# Fitting an antibody to a Streptomyces DUF7683 protein

An aspartate sits in a loop of the DUF7683 domain-containing protein from Streptomyces, right beside a strand that offers an alanine, a tyrosine and a proline. This pairing of negative charge and nonpolar surface recurs across the site, which we approach with an antibody Fv.

Target sequence, possibly one domain of the protein: MKYVVVSYDKVSEAVEEETDVSSVGAERLAELIGVPVERLVDAYPLEERHRAALSAWAGLTFAADVYDYFLEVEAD

Starting antibody: VH: QVQLVQSGAEVKKPGASVKVSCKASGYDFPYYPLHWVRQAPGQGLEWIGYILFYFGFTYYNQKFKNRVTMTRDTSTSTAYMELSRLRSEDTAVYYCARRAETSSPRRRALAIWGQGTTLTVSS VL: DIQMTQSPSSLSASVGDRVTITCKASQSLSSSGKNFLNWYQQKPGKAPKLLIYAASKLQSGVPSRFSGSGSGTDFTLTISPVQAEDFATYYCQQGYSANPTFGAGTKLELK

Every structure and binding effect here is computed, not measured. HC and LC mark the antibody's heavy and light chains, each numbered sequentially, and residues without a prefix belong to the target.

That aspartate, Asp42, starts out in a salt bridge with HC Arg99. Each mutant is compared with the parent sequence, meaning the best design so far.

## LC Y96I

This CDR-L3 substitution is predicted to weaken binding. LC Tyr96 rests against Val15, but the isoleucine mutant cannot be placed reliably on the target, so its contacts offer no explanation. The tyrosine stays.

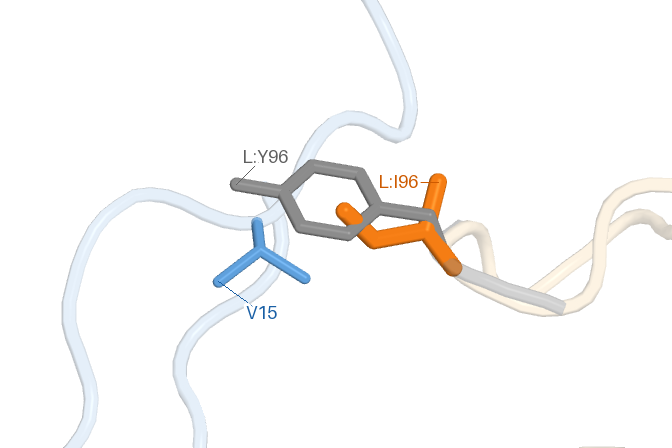
LC Y96I beside Val15, with the old side chain gray, the new one orange and target residues blue. Here and below, any dashes link polar atoms that lie close in one sampled model; the text counts only contacts that most of the models share.

## HC F57Y and Y59D

The CDR-H2 double mutant is predicted to bind worse and is dropped. In the parent sequence, HC Phe57 meets Pro45 and HC Tyr59 meets Phe70. The mutant's geometry is uncertain, though trading a ring for a carboxylate near an acidic surface is plausibly costly.

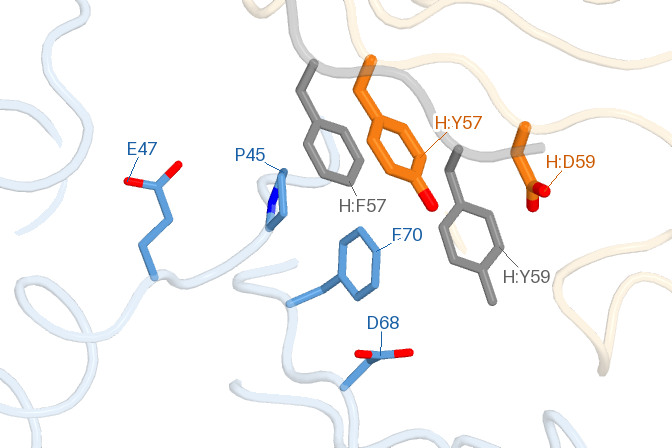
HC F57Y and Y59D with Pro45, Glu47, Asp68 and Phe70.

## HC R108W

Tryptophan at this CDR-H3 position leaves predicted binding about the same and is not kept. HC Arg108 hydrogen-bonds to Tyr8 and pairs with Glu72, whereas tryptophan only grazes Ala43 and Phe70. HC Arg107 takes over both polar contacts, which may cushion the loss.

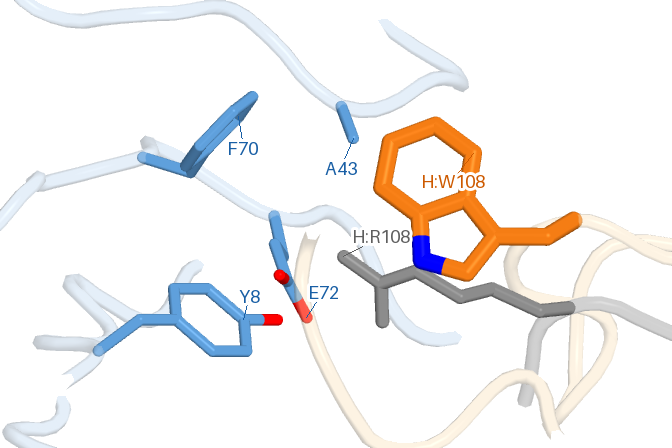
HC R108W with Tyr8, Ala43, Phe70 and Glu72.

## HC P105G and LC Y96F

Together these are expected to hurt, and neither is retained. HC Pro105 in CDR-H3 lies against Val41, Asp42 and Val73, while LC Tyr96 touches Val15. No dependable arrangement emerges for the mutant. Glycine might loosen the loop, but its effect cannot be separated from losing the tyrosine hydroxyl.

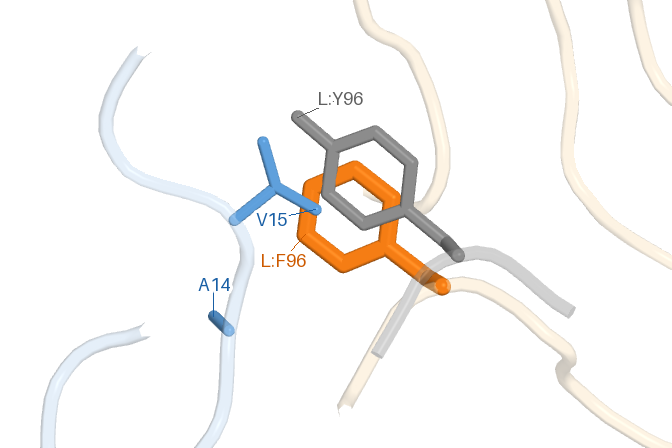
LC Y96F beside Ala14 and Val15.

## HC P33F, HC T102L and LC A98R

This trio is predicted to boost binding greatly, and the mutant becomes the parent sequence. In CDR-L3, LC Ala98 touches only Tyr8. Arginine keeps that contact, reaches Phe70, forms a salt bridge with Asp68 and shares a backbone hydrogen bond with Glu13. Its long stem and charged tip seem suited to aromatic rings bordered by an acid.

In CDR-H1, HC Phe33 keeps proline's contact with Asp42, adds a backbone hydrogen bond to it and extends to Ala43. HC Leu102 in CDR-H3 brushes Ala75 and Asp76, where threonine has no lasting contact. Meanwhile, HC Arg106 and HC Arg108 lose their salt bridges to Glu72. No single substitution can claim the gain.

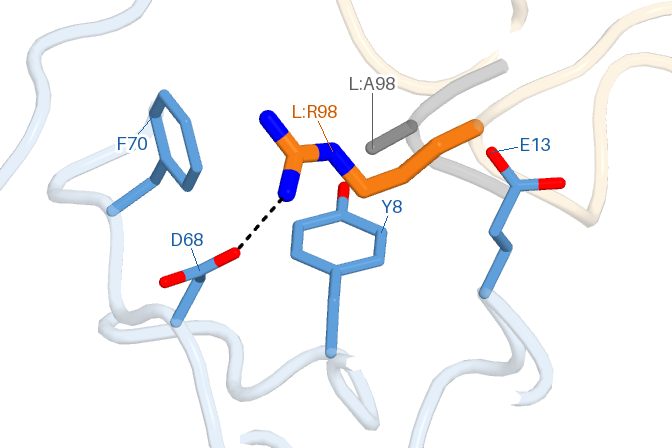
LC A98R with Tyr8, Glu13, Asp68 and Phe70.

## HC F55I

Predicted binding hardly moves with this CDR-H2 substitution, so the parent sequence stands. HC Phe55 covers Ile33, Val35 and Tyr44, while isoleucine shifts to Pro45. One nonpolar contact may be standing in for the others.

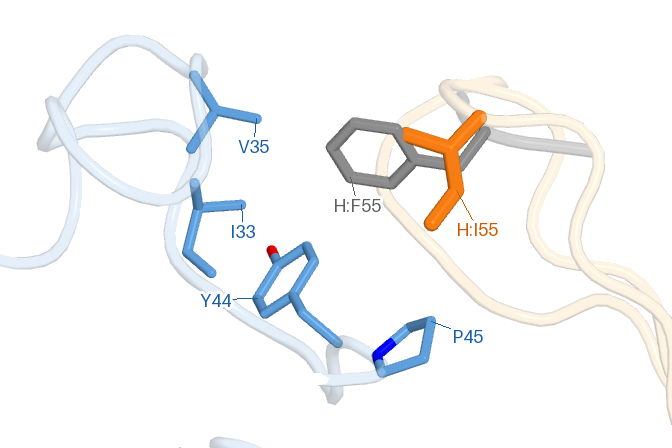
HC F55I with Ile33, Val35, Tyr44 and Pro45.

## LC Y96I

In the current parent sequence, this substitution is predicted to strengthen binding and is kept. Tyrosine's packing against Val15 gives way to glancing contacts with Tyr8 and Val15, which does not explain the gain. The reversal from the first mutant shows how much the surrounding sequence can matter.

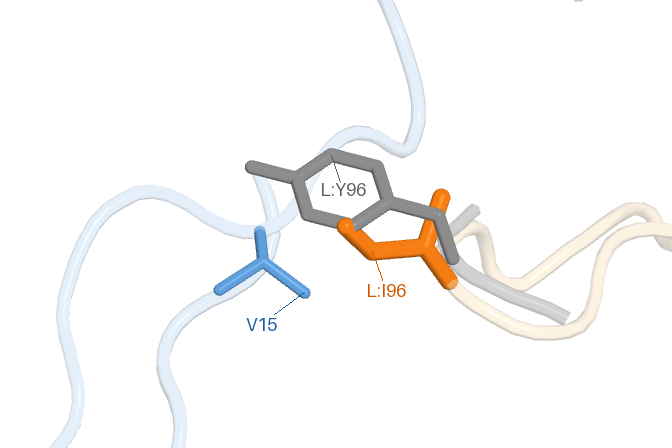
LC Y96I beside Val15.

## HC F53P and F57Y

These CDR-H2 substitutions are predicted to stabilize the complex, and both carry forward. HC Tyr57 meets Pro45 and Phe70 just as phenylalanine does, and neither residue at HC 53 steadily touches the target. Farther away, HC Ser104 and HC Arg107 gain contacts with Asp76. Proline may favor a useful loop shape, but the local contacts leave the cause open.

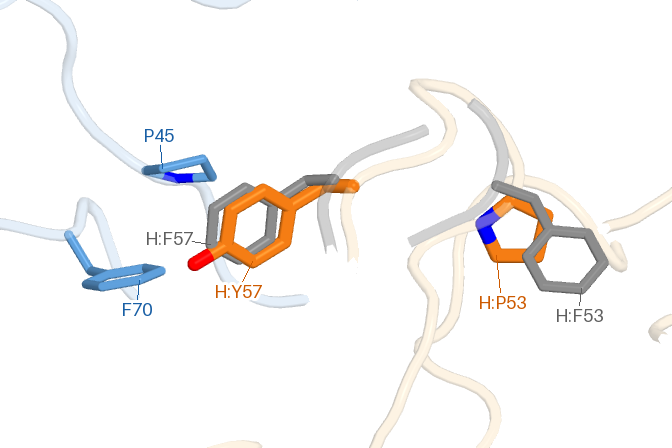
HC F53P and F57Y with Pro45 and Phe70.

## HC R99N and LC S31R

This mutant is predicted to bind far worse and is discarded. In CDR-H3, asparagine replaces arginine's Asp42 salt bridge and Val41 backbone hydrogen bond with a hydrogen bond to Asp42. In CDR-L1, LC Arg31 lies against Val15 and Glu16, where serine skims Val15 and Glu18. HC Ser104 also loses its hydrogen bonds to Ala75 and Asp76, suggesting a wider disturbance of CDR-H3.

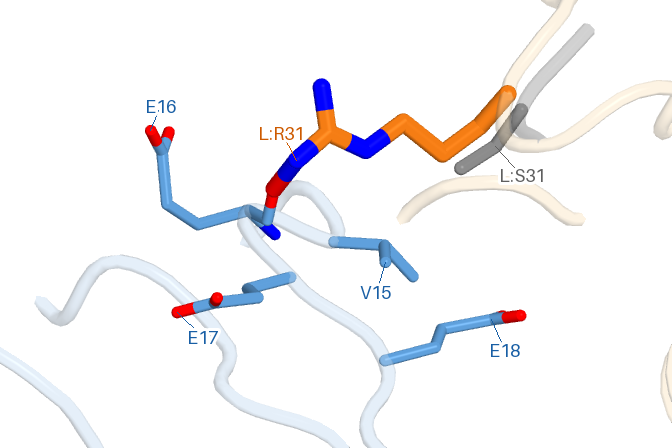
LC S31R with Val15, Glu16, Glu17 and Glu18.

## HC Y54L and F55I

This CDR-H2 pair is expected to help and joins the parent sequence. HC Leu54 gives up tyrosine's hydrogen bond to the Gly34 backbone and its Val35 packing, touching Val35 and Tyr44 only lightly. HC Ile55 leaves Ile33 and Val35 to sit on Tyr44 and Pro45.

HC Tyr32 and HC Arg99 gain packing against Asp42 as HC Phe33 loses it, so the smaller side chains may let the antibody reseat. Since HC F55I alone was neutral earlier, the gain probably involves the leucine or the changed background.

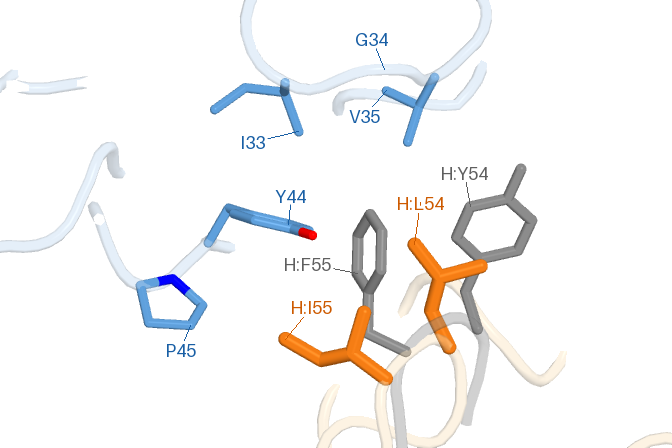
HC Y54L and F55I with Ile33, Gly34, Val35, Tyr44 and Pro45.

## HC R99I, HC L102R and LC I96R

The combination is predicted to make little difference and is not adopted. HC Ile99 still touches Asp42 but loses arginine's polar bonds, and HC Arg102, like leucine, just brushes Ala75. LC Arg96 swaps packing against Val15 for hydrogen bonds to its backbone. Gains may offset losses, or the Asp42 salt bridge may be dispensable.

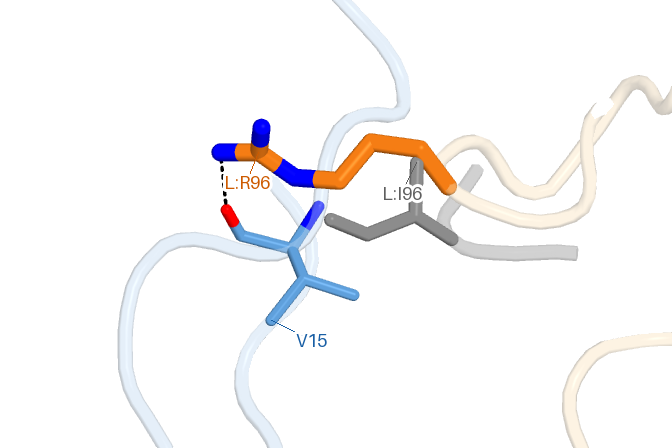
LC I96R beside Val15.

## LC K34G

Removing this CDR-L1 side chain leaves predicted binding essentially level, and lysine remains. Glycine forfeits salt bridges with Glu18 and Glu74 but ends a close approach to positively charged Lys2. That relief, plus a new hydrogen bond from LC Ser32 to Glu18, may balance the loss.

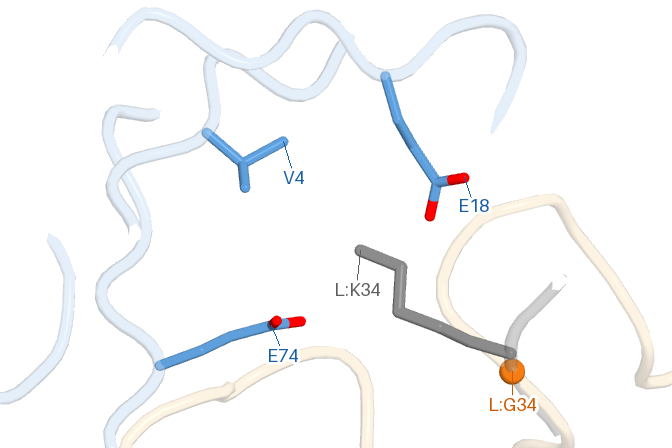
LC K34G with Val4, Glu18 and Glu74.

## HC Y59R

Arginine here in CDR-H2 is predicted to diminish binding, so tyrosine stays. HC Tyr59 now leans on Glu13 and hydrogen-bonds to it, while arginine keeps the contact and forms a salt bridge. The contacts do not explain the decline, though a rigid, neutral ring may be cheaper to bury than a flexible, charged chain.

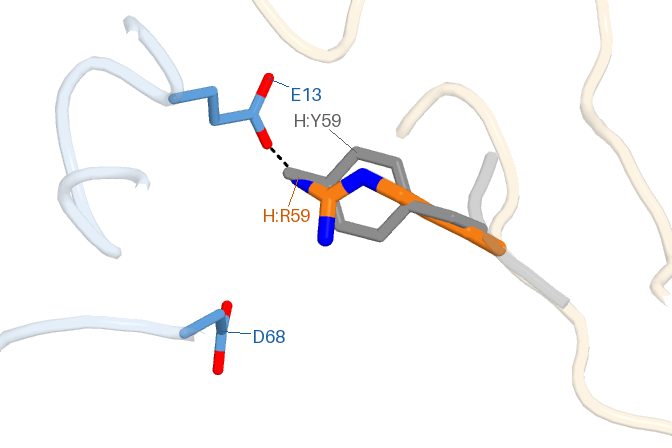
HC Y59R with Glu13 and Asp68.

## HC F33Y, L54I and P105G

These substitutions, one in each heavy-chain CDR, are predicted to destabilize the complex and are set aside. HC Tyr33 contacts Asp42 and Ala43, exchanging the backbone hydrogen bond with Asp42 for a bond to the Ala43 backbone. HC Ile54 loses leucine's light contacts, and HC Gly105 gives up proline's contact with Glu74 to graze Asp42. HC Tyr32 also leaves Asp42, so lost packing may be responsible.

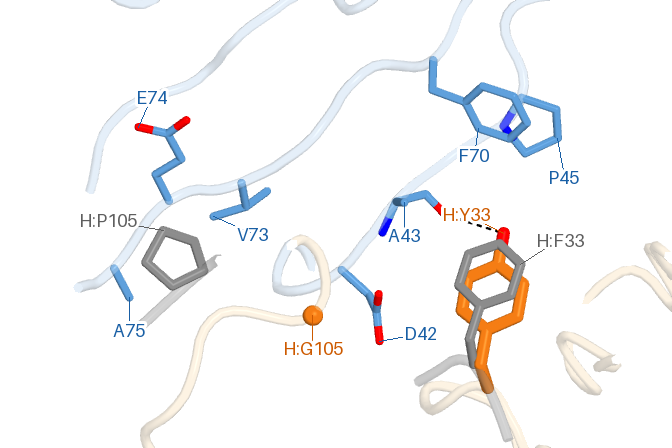
HC F33Y and P105G with target residues including Asp42, Ala43 and Glu74.

## HC D28S and L52Y

This pair is predicted to weaken binding sharply and is rejected. In CDR-H1, serine reduces HC Asp28's packing and salt bridge with Arg39 to a hydrogen bond. In CDR-H2, HC Tyr52 meets Tyr44 as leucine does, but HC Ile55 loses Pro45. Lost charge pairing, crowding by the larger ring or both could contribute.

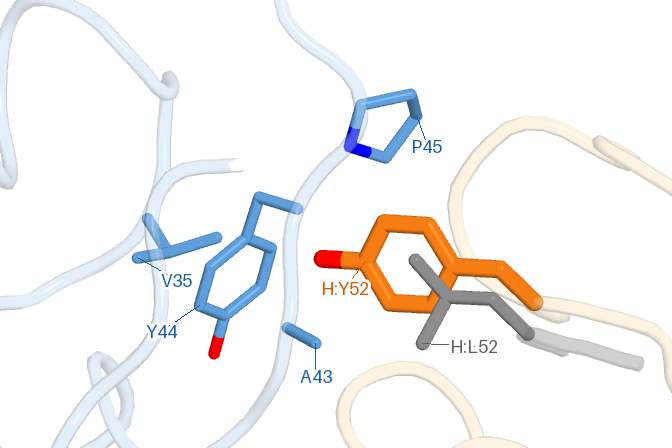
HC L52Y with Val35, Ala43, Tyr44 and Pro45.

## The final design

The best design combines HC P33F, F53P, Y54L, F55I, F57Y and T102L with LC Y96I and A98R. It is predicted to bind far better than the starting antibody, and its interface is modelled with confidence.

Final sequence: VH: QVQLVQSGAEVKKPGASVKVSCKASGYDFPYYFLHWVRQAPGQGLEWIGYILPLIGYTYYNQKFKNRVTMTRDTSTSTAYMELSRLRSEDTAVYYCARRAELSSPRRRALAIWGQGTTLTVSS VL: DIQMTQSPSSLSASVGDRVTITCKASQSLSSSGKNFLNWYQQKPGKAPKLLIYAASKLQSGVPSRFSGSGSGTDFTLTISPVQAEDFATYYCQQGISRNPTFGAGTKLELK

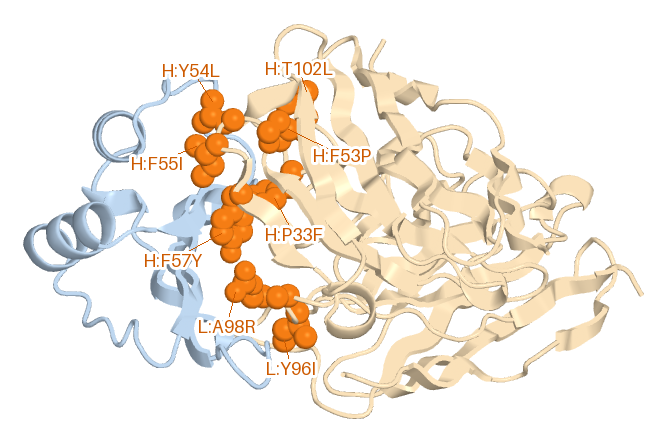
The final complex, with the target pale blue, the antibody pale orange and side chains that differ from the start as orange spheres.

## What this target wants

The predictions favor nonpolar cover from Ala43 to Pro45 and over Phe70, with aromatic rings at HC 33 and 57 and aliphatic side chains at HC 52 and 55. Charged partners complete the interface: LC Arg98 for Asp68, HC Asp28 for Arg39, and CDR-H3 arginines for Asp42, Glu72 and Glu74. Much of this evidence comes from grouped substitutions, so individual contributions remain uncertain.

They also favor keeping tyrosine at HC 59 over a charged residue. Glycine at HC 105, asparagine at HC 99, serine at HC 28, tyrosine at HC 52 and arginine at LC 31 deserve caution, since each appears only in combinations predicted to bind worse. Even on this acidic target, an extra salt bridge is no guarantee of better predicted binding.